The starting design was a 76-residue minibinder against an SRPBCC family protein from Lactobacillaceae, of which the sequence here may be a single domain.

Target sequence: MQYKLFSNIVSVNAELERVKEVLVHPQYLLEWVPEITTVNQEGAKFIIKRAEAALNQHETITLSTAGNHIRYQSTGGKLAYQIVFTITETAAGVSVLQEELYIPEKTNLQLPLKLLAPIAKHTFNVNLNNLASLIEKLPRLEN

Starting binder: GEITEVTVEGYYRYRDADGNEEEELDFRFTVPANSPEVREQVYEFLALIAAALPDARPERRERFERLKRALEAVLQ

Backbone model:
């Protein structure tokens, strides 16, 4: 059983397909999440390291897609979570990207998740705006 | 003494439709006193707040500073 910790939204001056293309390649996390120091792919898994000052200094991300929804499932860190990205094209060349973070009801944290929510919402929102900027700067995505 | 739990409360202040300043309970939590696990998590949350503060807008900065003070109270 999971509950939503927060939701963020950003407008992106890019087509839906371009937004989706960046999100389905988690290696780009190095470009828009400043605290991530490495992203190593092992099959269908992406092994993430963050600098200190992070709850999940190490974690594993698995990716799934369904239509215009992209889900990152995080395991192996102090706090399991999933992020669901939803992409909606609102005008030609303009998309809206919604980010929803879900947490299991039972966690290893002794402090209430209500304290974490505003801090995490802020940090993820800053990173989401970095992502929007990255997408708008990349005229064609190449590996 | 034999304090076994610490309860912390934080309040949000706002102005109602009539212009009066009011307070609402924003958060309240109780944790074991002198718990190494709680202390570690407090330090981790404080580090997250410190990372977030430099680019926070004024209204969020005020809330983060309120959270910071509440968390520091747990360490006392």
């Amino acid at each position: 059983m999971q509950y939503k910790l927060f939701s963020n939204i950003v407008s992106v001056n890019a087509e839906l397909e371009r937004v989706k293309e960046v999100l389905v390649h988690p290696q780009y996390l190095l470009e828009w999440v400043p605290e991530i120091t490495t992203v190593n792919q092992e099959g269908a898994k992406f092994i993430i390291k963050r600098a200190e000052a992070a709850l999940n200094q190490h974690e594993t991300i698995t990716l799934s897609t369904a239509g215009n929804h992209i889900r990152y499932q995080s395991t192996g860190g102090k706090l399991a979570y999933q992020i669901v990205f939803t992409i909606t094209e609102t005008a030609a060349g303009v998309s809206v990207l919604q980010e929803e973070l879900y947490i299991p009801e039972k966690t290893n944290l002794q402090l209430p998740l209500k304290l974490l929510a505003p801090i995490a919402k802020h940090t993820f929102n800053v990173n989401l705006n970095n992502l929007a900027s990255l997408i708008e700067k990349l005229p064609r995505l190449e590996n | 003494g034999e304090i076994t739990e610490v309860t912390v409360e934080g309040y949000y202040r706002y102005r109602d439709a009539d212009g009066n300043e009011e307070e609402e309970l924003d958060f309240r939590f109780t944790v074991p006193a002198n718990s190494p696990e709680v202390r570690e998590q407090v330090y981790e949350f404080l580090a997250l707040i410190a990372a977030a503060l430099p680019d926070a807008r004024p209204e969020r900065r005020e809330r983060f500073e309120r959270l910071k003070r509440a968390l520091e109270a747990v360490l006392q």

No binder here was made or tested; all structures and binding effects are predictions.

The binder set two helices and a strand against a largely hydrophobic stretch of the target. Its Phe27, Phe29, Phe45 and Leu71 gathered around target Leu111 and Leu115, while its Ile49, Phe64 and Leu67 met target Ile119. At the edges, binder Glu40 and Glu44 formed salt bridges with target Lys78, and the backbone of binder Ala52 hydrogen-bonded to target His122.

## Candidate 1: L71M

Given L71M, the model expected greatly diminished binding. Binder Leu71, on helix 2, had rested against target Leu111, and with methionine the binder could not be placed reliably. A flexible, unbranched chain may fill that space less well.

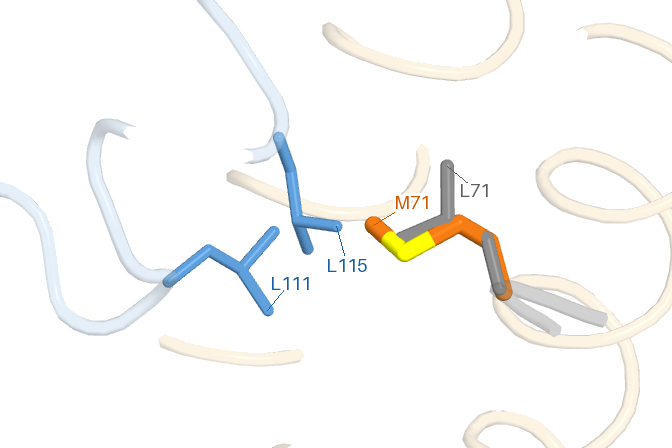
L71M near target Leu111 and Leu115, with the old side chain gray, the new one orange and target residues blue. In every panel, a dashed line is a polar contact in that particular model; the text follows the consensus of the predictions, so the two can differ.

## Candidate 2: L71Y

For L71Y, binding was predicted to fall steeply. No dependable complex emerged, but a bulky ring with a hydroxyl plausibly fits poorly beside target Leu111.

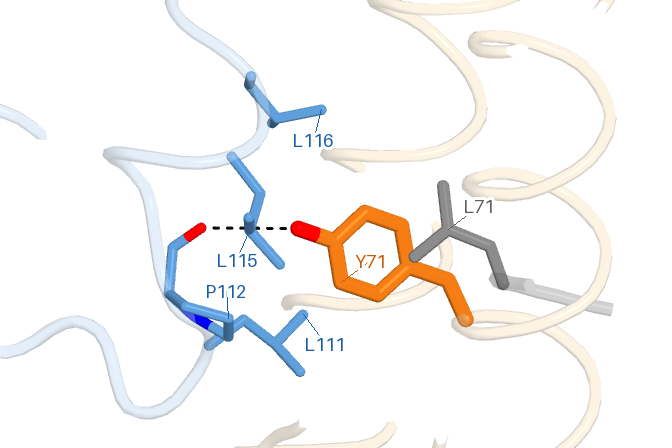
L71Y with target Leu111, Pro112, Leu115 and Leu116.

## Candidate 3: A56L

The predicted effect of A56L on binding was about neutral. Ala56, in a binder loop, had only grazed target His122, and leucine found no lasting partner. Contacts gained and lost elsewhere may have offset each other. The starting design remained the running best.

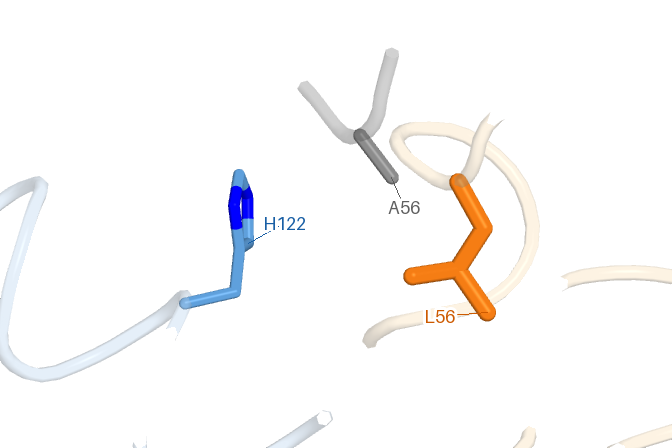
A56L beside target His122.

## Candidate 4: Q41D+L67M

Given Q41D+L67M, the model expected improved binding, and this became the running best. On binder helix 1, Asp41 stayed against target Leu109, Gln110 and Leu111, giving up glutamine's hydrogen bond to the Leu111 backbone but adding a salt bridge to target Lys78. On helix 2, Met67 kept target Leu115 and Ile119 and also reached Pro118. The charge pair, the wider nonpolar contact or both could account for the gain.

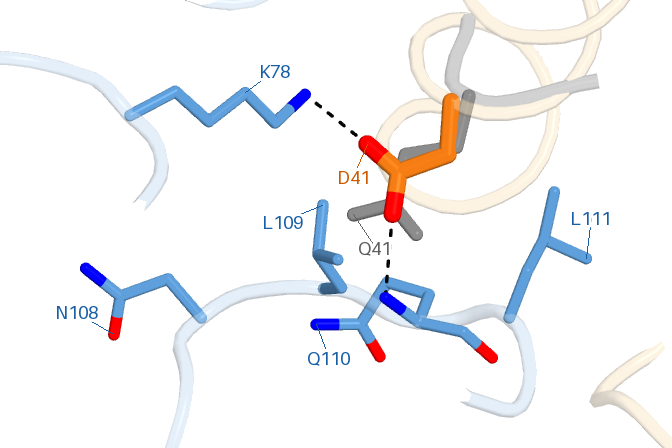
Q41D with target Lys78 and Asn108 through Leu111.

## Candidate 5: A52L

For A52L, the model expected binding to drop sharply. Leucine at this helix 1 position touched target Ile119 and Thr123 as well as His122, but the backbone hydrogen bond to His122 disappeared. Its bulk may have shifted the helix, since binder Asp41 also lost touch with target Leu109.

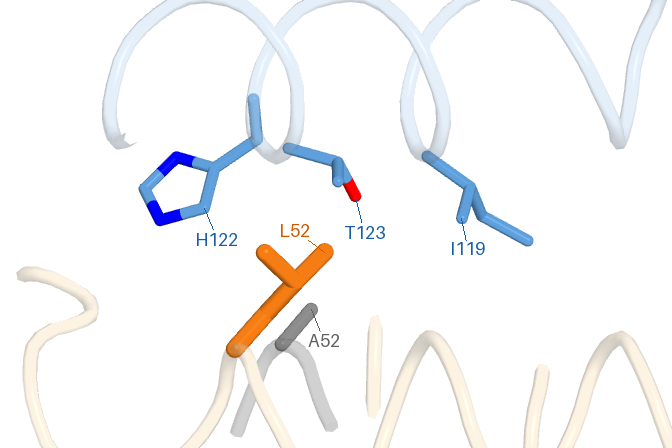
A52L with target Ile119, His122 and Thr123.

## Candidate 6: F45V

The computed effect of F45V on binding was strongly detrimental. From helix 1, binder Phe45 had spanned target Leu109, Leu111, Leu115 and Leu116, whereas valine reached only Leu111. This probably left a hollow in the hydrophobic center of the interface.

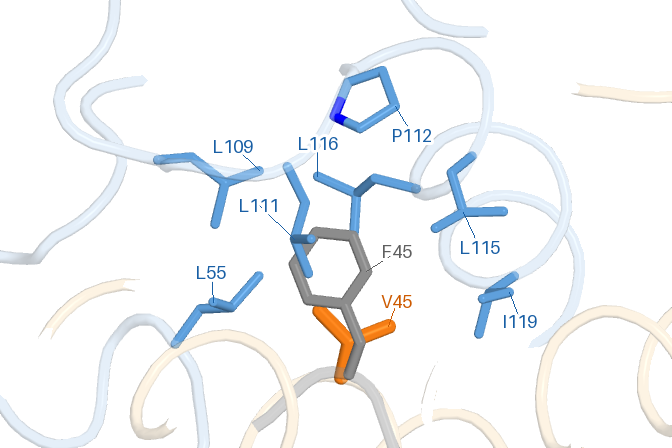
F45V among target residues including Leu109, Leu111, Leu115 and Leu116.

## Candidate 7: F45A+M67L

With F45A+M67L, predicted binding was much diminished, and the binder's placement was uncertain. Position 67 merely returned to its starting leucine, so removing the ring from the target's leucine cluster is the likelier cause, in line with F45V.

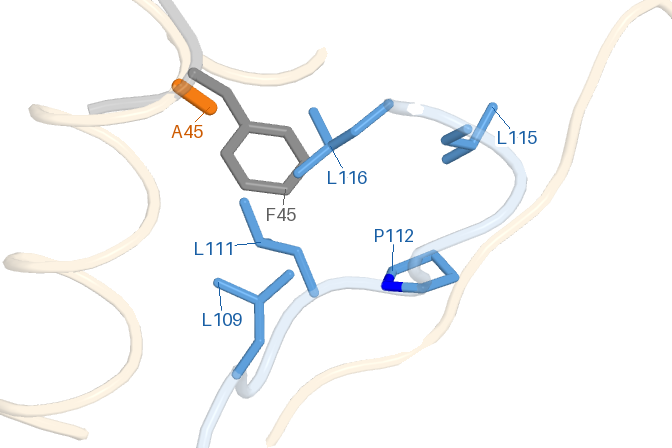
F45A with target Leu109, Leu111, Pro112, Leu115 and Leu116.

## Candidate 8: F27K

For F27K, binding was expected to fall a long way. On binder strand 2, Phe27 had lain against target Leu115. Lysine lost that contact and brought a positive charge near target Lys114, probably adding repulsion to the loss of hydrophobic cover.

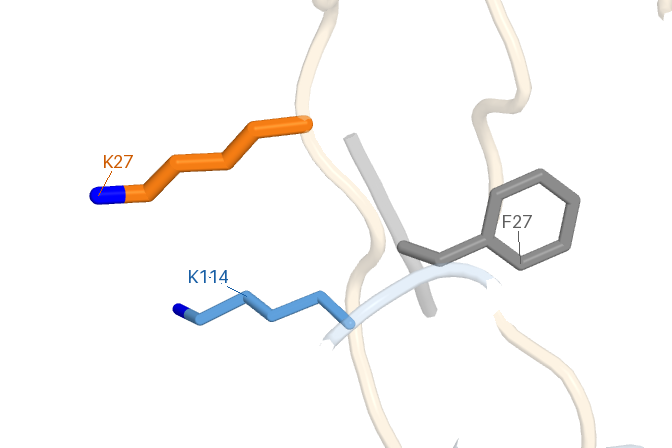
F27K beside target Lys114.

## Candidate 9: F29A+F64L

The modelled effect of F29A+F64L on binding was severely unfavorable. Binder Phe29, on strand 2, had covered target Pro112 and Leu115, and binder Phe64, on helix 2, had covered target Pro118, Ile119 and His122. Without both rings there was no convincing complex, and their contributions could not be separated.

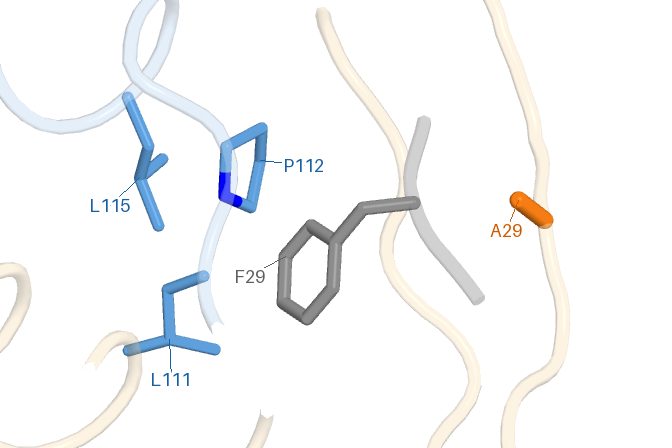
F29A with target Leu111, Pro112 and Leu115.

## Candidate 10: I49V

Given I49V, the model expected far weaker binding. Valine, one carbon smaller, still met target Ile119 from helix 1. Elsewhere, binder Leu71 lost target Leu111, while binder Glu40 gained a salt bridge to target Lys78. These shifts do not readily explain so large a drop.

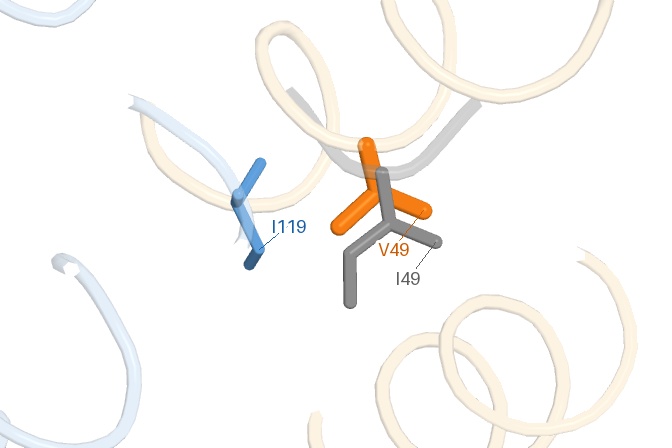
I49V beside target Ile119.

## Candidate 11: A47G+L71H

For A47G+L71H, predicted binding fell heavily, with no trustworthy placement. Glycine removed the methyl group that had met target Ala53, and histidine replaced the leucine facing target Leu111 with a polar ring. The earlier swaps at binder position 71 made histidine the stronger suspect.

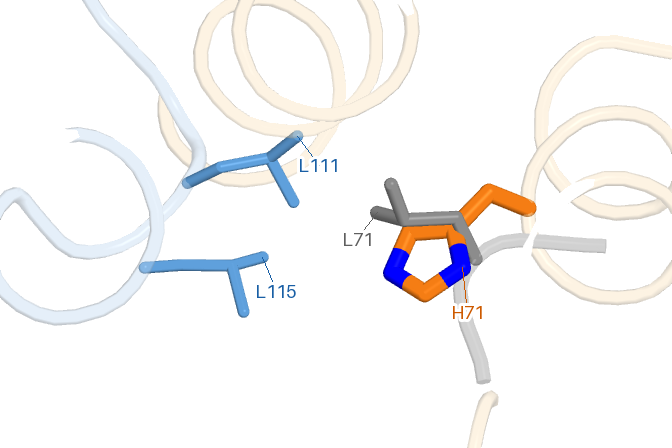
L71H with target Leu111 and Leu115.

## Candidate 12: V38M+D41E

The predicted effect of V38M+D41E on binding was highly detrimental. Both helix 1 residues had touched target Gln110, and binder Asp41 had paired with target Lys78. Longer side chains may crowd that stretch of target loop, though the complex was too uncertain to show this or single out either swap.

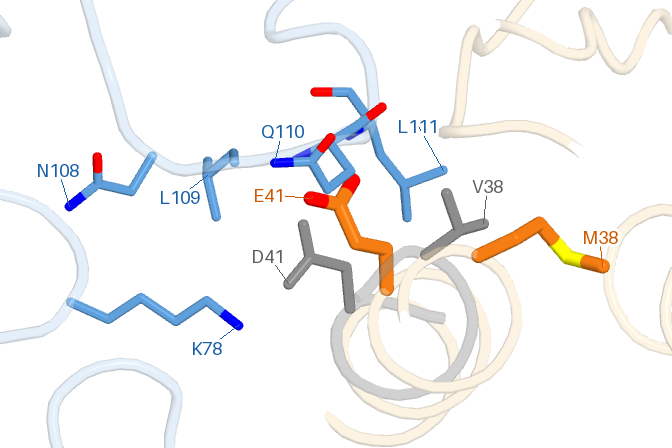
V38M+D41E with target Lys78 and Asn108 through Leu111.

## Candidate 13: D55N+L71V

Given D55N+L71V, the model expected diminished binding. Binder position 55 only brushed target His122 and Val126 before and after, while binder Val71 made just glancing contact with target Leu111 and Leu115. Valine's shorter reach may have mattered, but a hydrogen bond from binder Arg60 to target His122 was also lost.

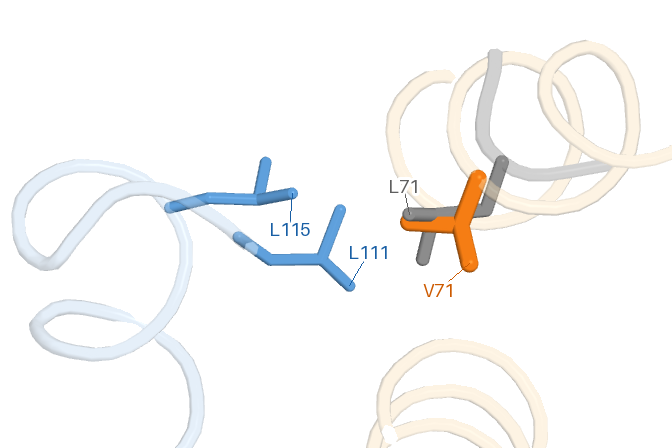
L71V with target Leu111 and Leu115.

## Candidate 14: E44Y+L48Y

For E44Y+L48Y, binding was computed to decline sharply. On helix 1, binder Glu44 had formed a salt bridge with target Lys78, and binder Leu48 had sat loosely by target Leu55, Leu116 and Ile119. Lost charge or added bulk could be responsible, but no reliable arrangement emerged to tell them apart.

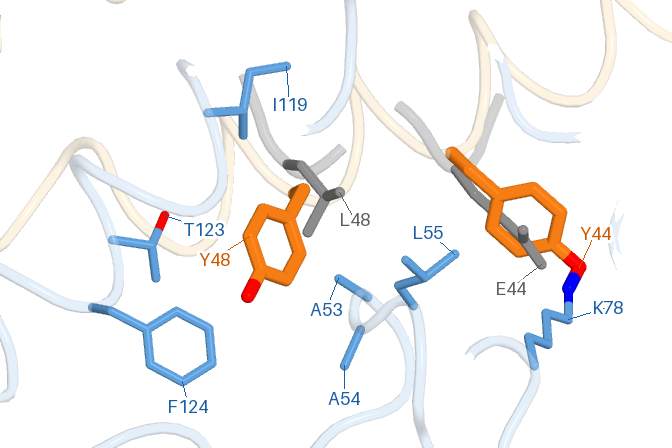
E44Y+L48Y with target residues including Leu55, Lys78 and Ile119.

## Candidate 15: R60E

The predicted effect of R60E on binding was favorable, and it joined Q41D+L67M in the running best. From binder helix 2, glutamate touched and hydrogen-bonded to target His122, just as arginine had, so the contacts do not explain the gain. A negative charge may simply suit the histidine's surroundings better.

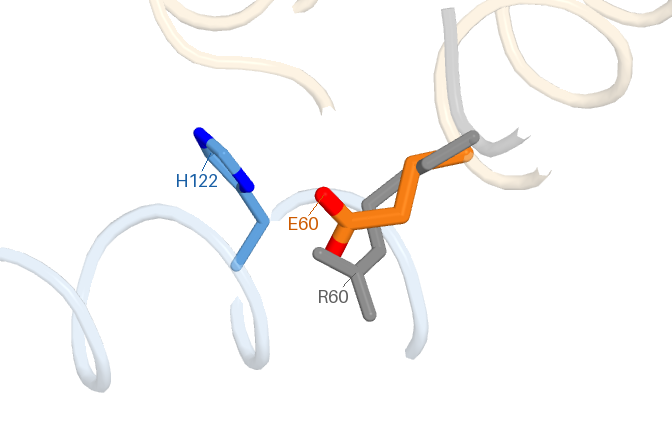
R60E beside target His122.

## Candidate 16: E37A

Given E37A, expected binding was essentially unaltered, and the swap was not kept. Alanine on binder helix 1 still touched target Gln110, suggesting that the carboxylate had added little.

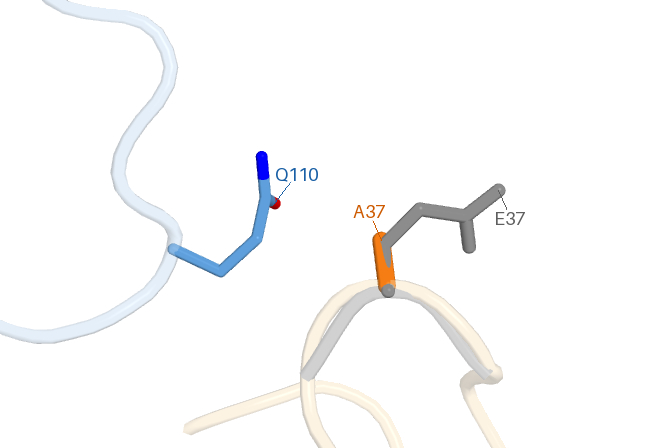
E37A beside target Gln110.

## Candidate 17: A47G+R66Q

For A47G+R66Q, the model expected binding roughly to hold, and neither swap was carried forward. Binder Gly47 lost the contact with target Ala53, and binder position 66 had no stable partner either way. This tolerance of glycine further implicated L71H in candidate 11.

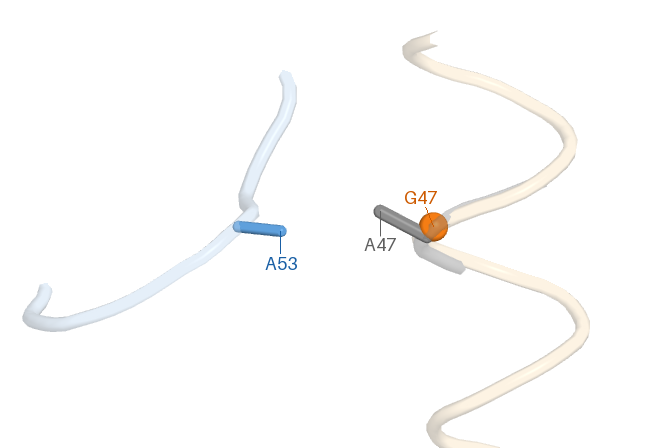
A47G beside target Ala53.

## The resulting design

The best design overall carried Q41D+R60E+L67M and was predicted to bind far better than the start, with a confidently modelled interface.

Final binder: GEITEVTVEGYYRYRDADGNEEEELDFRFTVPANSPEVREDVYEFLALIAAALPDARPEERERFERMKRALEAVLQ

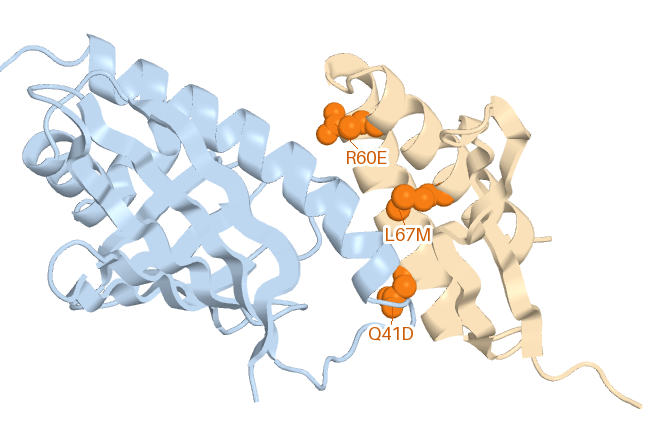
The final complex, with the target pale blue, the binder pale orange and side chains that differ from the start as orange spheres.

## What the target wants

The predictions favored a close-fitting hydrophobic face over target Leu111, Leu115 and Ile119. On the binder, that meant phenylalanine at 27 and 45, isoleucine at 49 and leucine at 71. Binder Phe29, Phe64 and Met67 completed the face, though the evidence for them came only from paired swaps.

Around that face, the favored design placed acidic Asp41 and Glu44 by target Lys78, and acidic Glu60 and a small Ala52 by target His122. Binder positions 37, 47, 56 and 66 tolerated the swaps tried. The predictions argued against shrinking the core side chains, replacing binder Leu71, adding bulk at binder position 52, or putting a positive charge next to target Lys114.